Q: The target is a zinc finger CHC2-type domain-containing protein from a Gammaproteobacteria bacterium, possibly just one domain of it.

Target sequence: MSLAPIPQEFINELLARVDIVQLIDARVPLRKKGKNYIACCPFHAEKTPSFTVTPEKQFYYCFGCSVGGNALSFLMEYEKLSFVEAVYTSSATSKTSRI

Starting nanobody, numbered sequentially along the chain: QVQLQESGGGLVQAGGSLRLSCAASGGTSGIDVMGWFRQAPGKEREFVAASNKSAGITYYADSVRGRFTISRDNAKNTVYLEMNSLKPEDTAVYYCAAANFLTSRFKDESSYDFWGQGTQVTVSS

This is the structural model for those sequences.
């Protein structure tokens, strides 16, 4: 799984600008639970929420199926996007990158 | 291509400790997740522990939680596994594995693109 030619610094800045909570909530309605957000996992069937989004770490993790990652990996998993498509999609949804 | 070199394996008595190291070299700029899997004779390779660089999150198999500690030295592109309170069932070849920042299934060995040669850990009773 090789990275595309997009520079690593650009990817790091993009991830720093994207709010993973906002990005995921637009696709999977989240509920606040303490410092984190929870939902039923979109990647496996369950009735008890085990999908957790941690704003402090800008990371998601499902305790039920052990999937996790950053905003880009979420888009690739959830929307079946290529890496380049996920980069463009996350840029469009960032509150600070609307310019 | 990324190369992983494990060290620190050996023979130890039950209740003892070992520290494994894994250094990554070559083309490592996109590597985010580094971790450990192990394979005992006649068994499937299983997840042990992993750490991601970007979020500083660590993951452990239930069988090692509380006894093993994974840590990283990002400047050296090196991950460590401190194994305490070792049991005979911890006997296995331990493999270092690495994956890029897009990896989302950290306990699944198929998610890891790069693998070390393995280091033998033997825990005698």
């Amino acid at each position: 799984m090789s990275l595309a030619p997009i520079p690593q610094e650009f990817i790091n800045e993009l991830l720093a600008r994207v709010d993973i909570v906002q990005l995921i909530d637009a696709r999977v309605p989240l509920r606040k639970k303490g410092k984190n957000y929870i939902a039923c996992c979109p990647f496996h069937a369950e009735k008890t929420p085990s999908f957790t989004v941690t704003p402090e770490k800008q990371f998601y993790y499902c305790f039920g199926c052990s999937v996790g990652g950053n905003a880009l990996s979420f888009l690739m998993e959830y929307e079946k996007l290529s890496f380049v498509e996920a980069v463009y999609t996350s840029s469009a949804t960032s509150k600070t990158s609307r310019i | 291509q990324v190369q992983l070199q494990e060290s620190g394996g050996g023979l130890v008595q039950a209740g003892g400790s070992l520290r494994l190291s894994c250094a990554a070299s070559g083309g490592t700029s996109g590597i985010d997740v580094m971790g450990w899997f192990r394979q005992a004779p006649g068994k499937e390779r299983e997840f042990v522990a992993a750490s991601n660089k970007s979020a500083g999150i660590t993951y452990y198999a239930d069988s090692v939680r509380g006894r093993f500690t994974i840590s990283r030295d990002n400047a050296k592109n090196t991950v460590y596994l401190e194994m305490n309170s070792l049991k005979p069932e911890d006997t296995a070849v331990y493999y270092c594995a690495a994956a890029n920042f897009l990896t989302s299934r950290f306990k699944d060995e198929s998610s890891y693109d790069f693998w070390g040669q393995g280091t033998q850990v033997t825990v005698s009773s």

A: Every structure and binding effect described here is a computed prediction; none has been measured.

Q: Suppose I57G is introduced into the binder. What happens to its binding?

A: It would probably weaken. The binder's I57, in CDR2, rests against target K57 and F59. Glycine has no side chain to cover them, which may be why the variant has no reliable predicted placement.

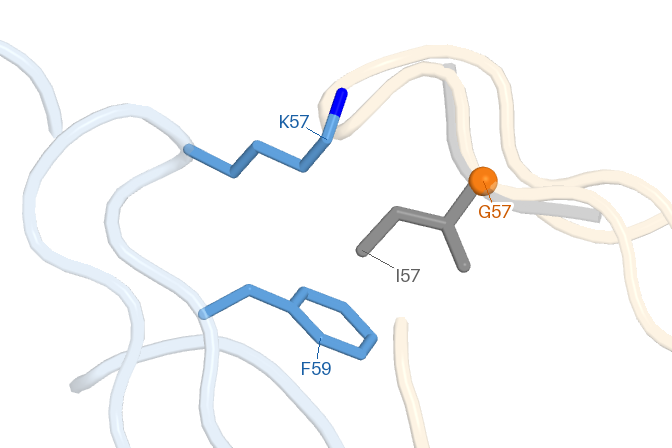
I57G overlaid on the baseline pose near target K57 and F59, with the old side chain gray, the new one orange and target residues blue. The close-ups each come from a single predicted structure, whose polar contacts are dashed; only those that persist from model to model count as bonds in the text.

Q: Is binding enhanced by the N52T/Y59P/S104T variant?

A: No, it is predicted to diminish. In the binder's CDR2, N52 meets target F59, and Y59 meets target F59 and Y61. S104, in CDR3, hydrogen-bonds to target E77 and, backbone to backbone, to G68. The variant's position is uncertain; proline may disturb the CDR2 strand, but no mutation is isolated.

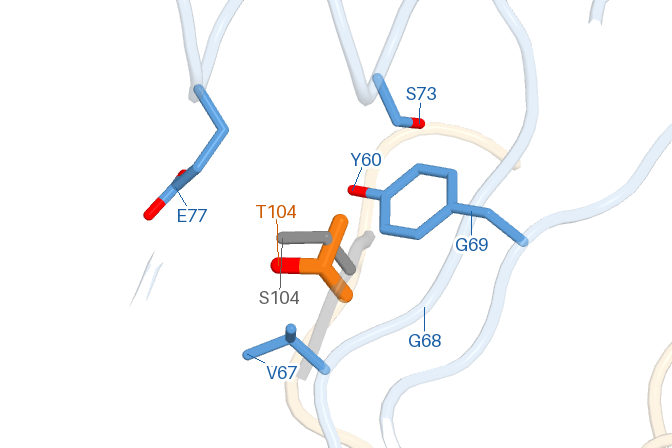
S104T near target V67, G68 and E77.

Q: Is S104E/R105Y/D113L going to bind the target worse?

A: Yes, far worse by prediction, with no dependable bound arrangement. These CDR3 mutations remove the salt bridge from binder R105 to target E77 and introduce a glutamate that could repel E77. The binder's D113 has no steady contact to lose.

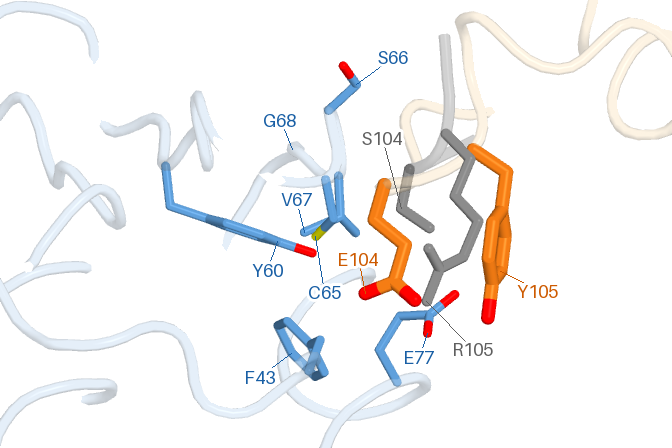
S104E and R105Y overlaid on the baseline pose near target V67, G68 and E77.

Q: What would S104I do alone?

A: It would probably weaken binding. Isoleucine lacks the hydroxyl that binder S104 offers target E77. That could matter in this baseline, though the complex is too uncertain to show what replaces the bond.

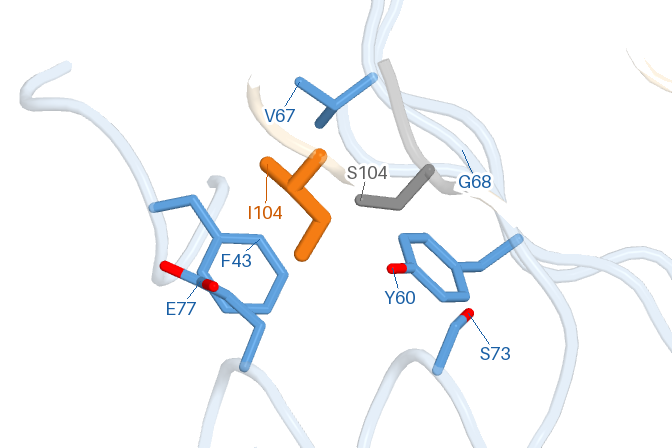
S104I near target V67, G68 and E77.

Q: Does S29F/I57Y/F106P enhance binding?

A: No, predicted binding is essentially unaltered. Binder F29, in CDR1, reaches target Q8, where serine has no steady contact. Binder Y57 keeps target K57 and F59 and adds Y61. In CDR3, proline gives up F106's contacts with target F59 and G68 and only grazes S66. Gains and losses may cancel, and the starting design remains the baseline.

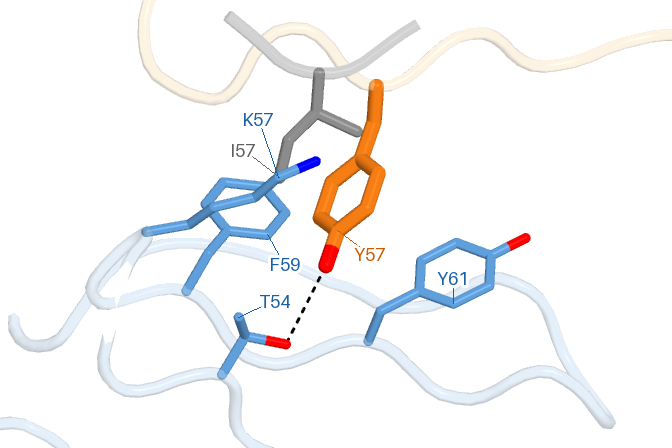
I57Y near target K57, F59 and Y61.

Q: Is F101H going to bind worse?

A: Yes, it is expected to. The binder's F101, in CDR3, lies against target L3 and I11, while its backbone hydrogen-bonds to N70. Histidine is smaller and more polar, so it presumably suits those oily neighbors less well. No trustworthy complex emerges.

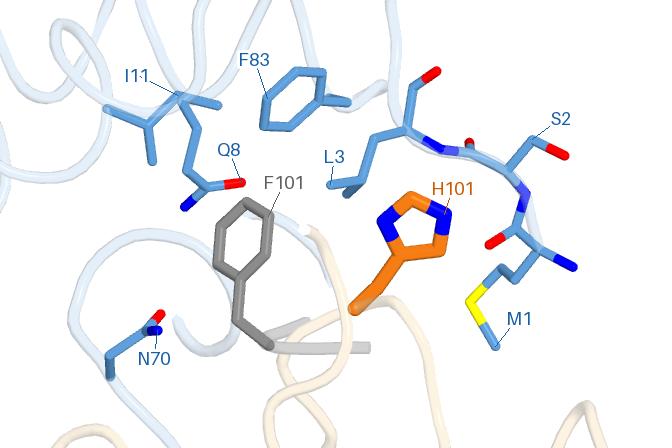
F101H overlaid on the baseline pose near target L3, I11 and N70.

Q: Suppose the binder carries N52K/S104L/R105A. What happens?

A: Binding would likely weaken sharply, and the docking becomes uncertain. The binder loses both the S104 hydroxyl and the R105 charge that engage target E77, while lysine replaces N52 beside target F59. Leaving E77 without partners is a plausible cause, though the effects cannot be separated.

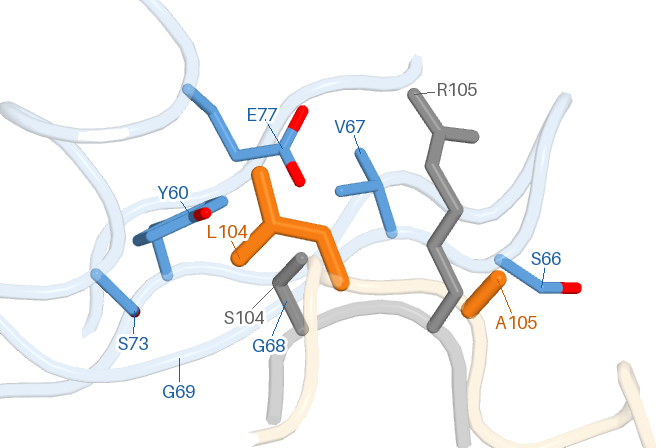
S104L and R105A overlaid on the baseline pose near target G68 and E77.

Q: Is binding enhanced by A55L/Y59W?

A: No, it is diminished in the prediction. Binder A55 and Y59 both touch target F59, and Y59 also touches Y61. Enlarging both may crowd CDR2, but without a credible complex neither mutation can be singled out.

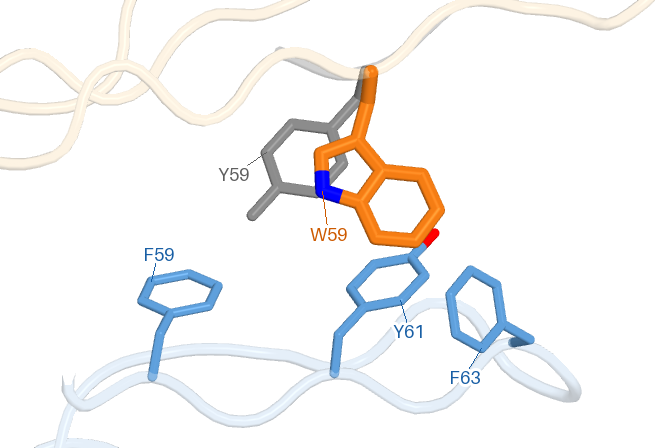
Y59W overlaid on the baseline pose near target F59 and Y61.

Q: Will N100M/T103I/S111Y bind worse?

A: Yes, predicted binding falls and the placement is unclear. In the binder's CDR3, N100 and S111 have no steady target contact, and T103 only brushes target G68 and G69. The contacts do not explain the loss; the loop's shape may change.

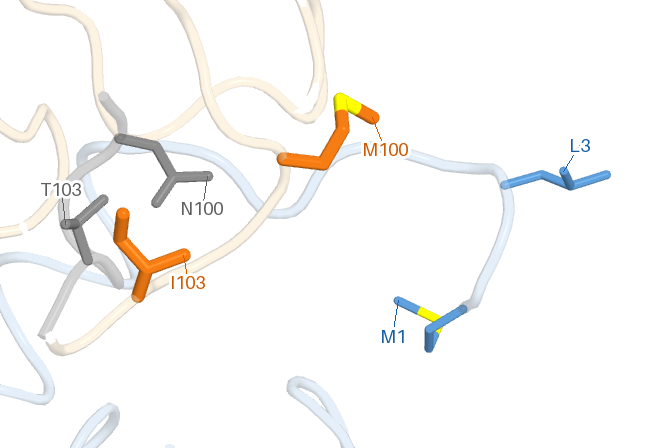
T103I and N100M with target M1 and L3.

Q: What happens if F106P/D113A is introduced?

A: Binding would likely improve, making this the new baseline. Binder P106 again trades phenylalanine's contacts with target F59 and G68 for a light touch on S66, and position 113 has no steady contact before or after. The contacts therefore do not explain the gain. Proline may stiffen CDR3 favorably, but neither mutation is tested alone.

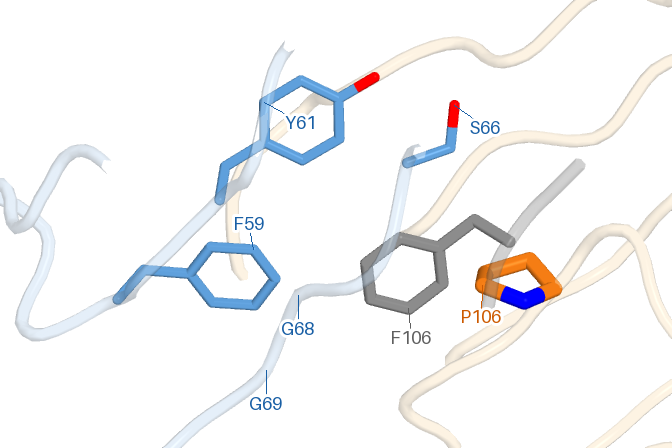
F106P near target F59, S66 and G68.

Q: Does I57N enhance binding to the target?

A: No, it is predicted to diminish greatly, leaving no convincing complex. In this baseline, binder I57 sits against target F59 and Y61. Asparagine is polar and, like glycine, probably covers those aromatic rings poorly.

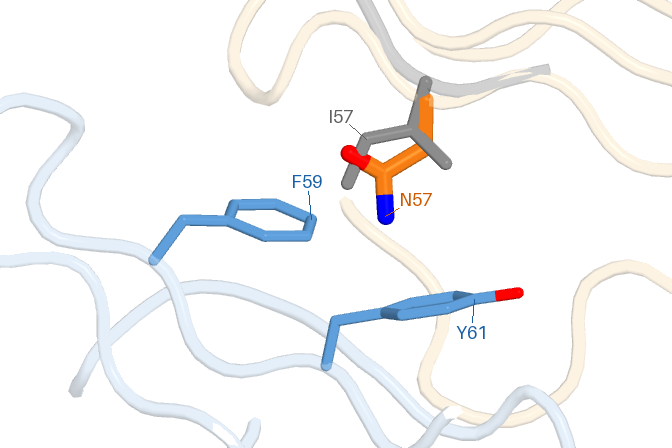
I57N overlaid on the baseline pose near target F59 and Y61.

Q: Is P106Q going to bind worse?

A: Yes, much worse, according to the prediction, and its position is unresolved. Binder P106 only skims target S66, so there is little contact to lose. That suggests proline matters through the backbone shape it imposes, which glutamine would not enforce.

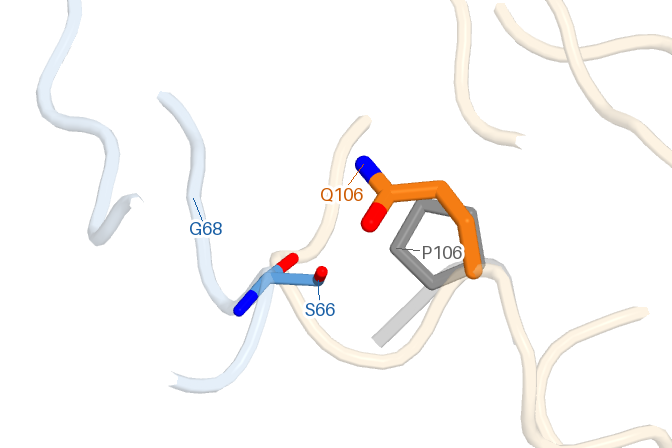
P106Q overlaid on the baseline pose near target S66 and G68.

Q: Suppose N52T/A55I/Y59T is introduced. How does binding respond?

A: It would probably weaken greatly. Binder N52 brushes target F59, A55 touches that ring and hydrogen-bonds through its backbone to target K57, and binder Y59 meets target Y61. Losing an aromatic ring while adding branched side chains may spoil CDR2's fit, though no reliable complex is available to confirm it.

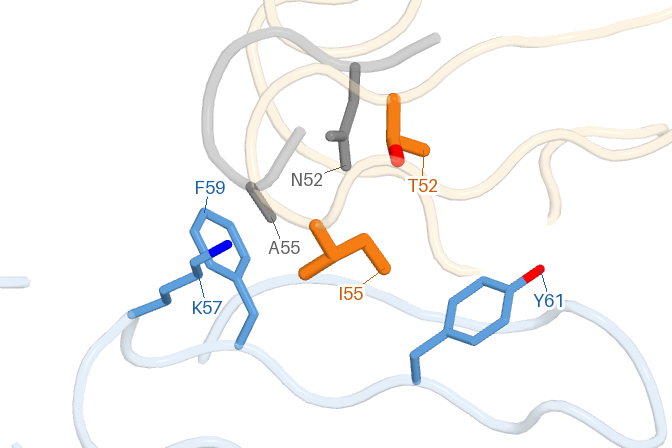
A55I and N52T near target K57, F59 and Y61.

Q: Is binding enhanced by G30R?

A: Yes, it is predicted to be, and G30R joins the baseline. The binder's G30, in CDR1, hardly reaches target Q8. Arginine hydrogen-bonds to Q8 and to the backbone of target I6, so its long reach and hydrogen-bond donors appear to add an anchor.

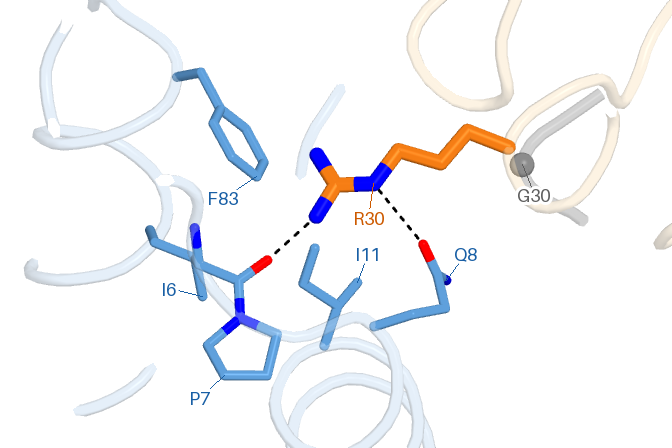
G30R near target I6, P7 and Q8.

Q: Will L102Y/P106I bind the target worse?

A: Yes, far worse in the prediction, with no settled placement. Binder L102, in CDR3, nestles against target L72, M76 and F83. Tyrosine may be too bulky and polar for that hydrophobic patch, and the loop also loses its proline. Either could be responsible.

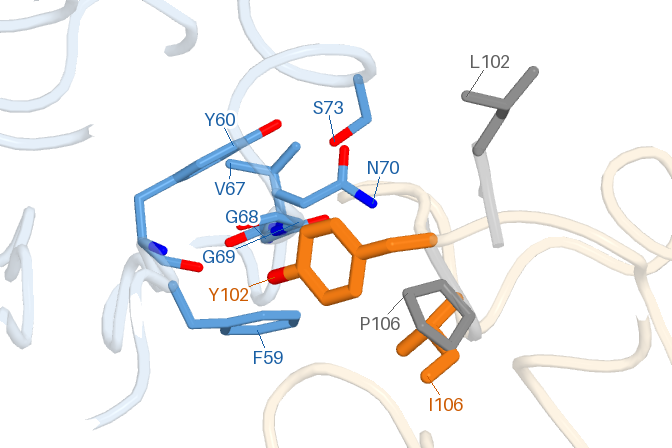
L102Y and P106I overlaid on the baseline pose near target G68, N70 and S73.

Q: What would F101L/T103Y/R105K do to binding?

A: It would likely weaken a great deal. Binder F101 now contacts target I11 and F83, T103 grazes G68, and R105 lies along V67 while pairing with E77. Leucine offers less surface, tyrosine adds bulk, and lysine keeps the charge but loses arginine's flat head. The complex is too uncertain to apportion blame.

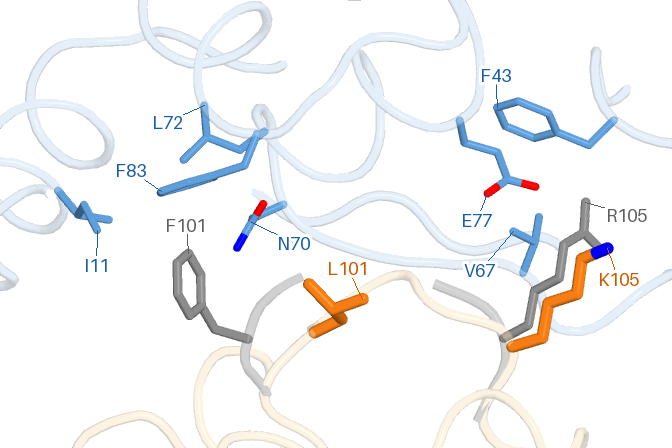
F101L and R105K overlaid on the baseline pose near target I11, V67, E77 and F83.

Q: Does R30K enhance binding?

A: No, predicted binding is diminished. Binder K30 rests against target L3 instead of forming arginine's hydrogen bonds to Q8 and the I6 backbone. Positive charge alone is apparently not enough.

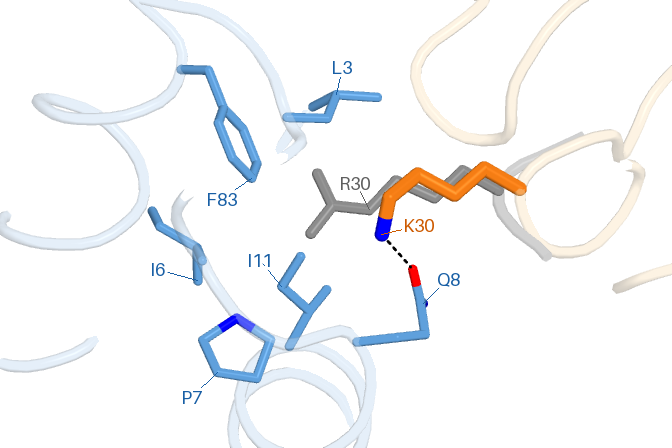
R30K near target L3, I6 and Q8.

Q: Is L102I going to bind worse?

A: Yes, it is expected to bind far worse, with no reliable docking. Isoleucine matches the binder's leucine in size and oiliness but branches nearer the backbone. The patch formed by target L72, M76 and F83 therefore seems sensitive to shape.

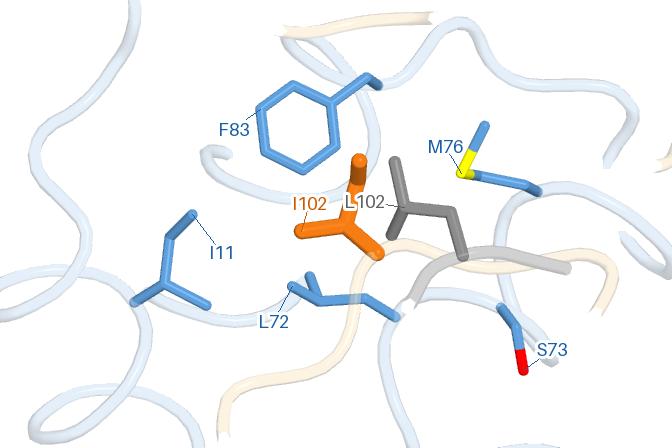
L102I overlaid on the baseline pose near target L72, M76 and F83.

Q: Suppose I57F/Y59W/S104I is introduced. What happens?

A: Binding would likely improve, and all these mutations are kept. Binder F57 retains isoleucine's contacts with target F59 and Y61. Binder W59 shifts from tyrosine's contact with target Y61 to F59 and S66, and hydrogen-bonds to the S66 backbone. I104 loses the hydrogen bond to target E77 but lies against E77 and V67, preserving the backbone bond to G68.

S104I alone and Y59W with A55L both lower predicted binding in the starting design, so their effects seem to depend on the surrounding sequence. No single mutation can take the credit here.

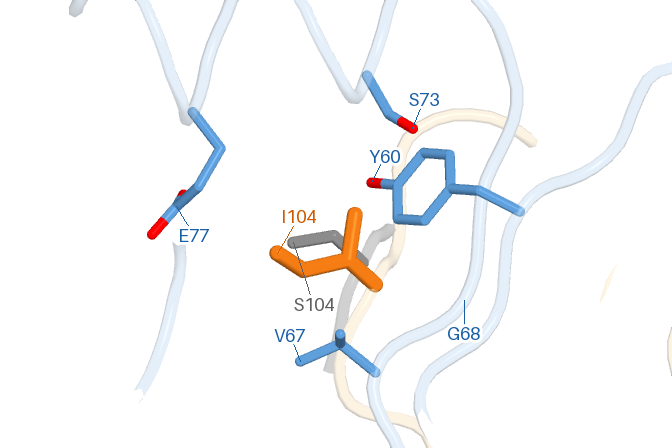
S104I near target V67, G68 and E77.

Q: Which design is best overall?

A: That last variant, which carries G30R/I57F/Y59W/S104I/F106P/D113A. It is predicted to bind far better than the start, with a confidently modelled interface.

Final sequence: QVQLQESGGGLVQAGGSLRLSCAASGGTSRIDVMGWFRQAPGKEREFVAASNKSAGFTWYADSVRGRFTISRDNAKNTVYLEMNSLKPEDTAVYYCAAANFLTIRPKDESSYAFWGQGTQVTVSS

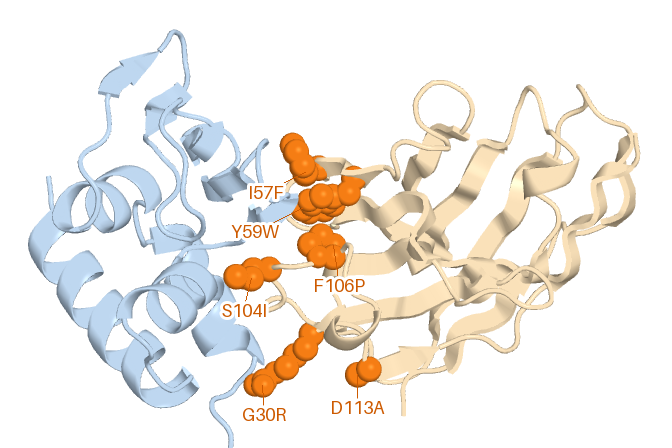
The final complex, with the target pale blue, the binder pale orange and side chains that differ from the start as orange spheres.

Q: What does this target want from a binder?

A: The predictions favor a CDR3 with phenylalanine at 101 against target I11 and F83, leucine at 102 against M76 and F83, and arginine at 105 paired with E77. Backbone hydrogen bonds from binder 101 and 104 to target N70 and G68 help position the loop, and binder K107 hydrogen-bonds to target S66. Proline at 106, accompanied by alanine at 113, seems to contribute shape more than contact.

In CDR2, they favor hydrophobic cover for target F59 and Y61, with alanine at binder 55, phenylalanine at 57 and tryptophan at 59. Those aromatics are supported as a set with isoleucine at 104. In CDR1, arginine at 30 is favored for reaching target Q8 and the I6 backbone.

The predictions argue against glycine or asparagine at binder 57, histidine at 101, and glutamine in place of P106. Every variant that replaces R105 also fares badly, though always with other mutations present. Even similar side chains need caution: lysine at 30 and isoleucine at 102 both reduce predicted binding.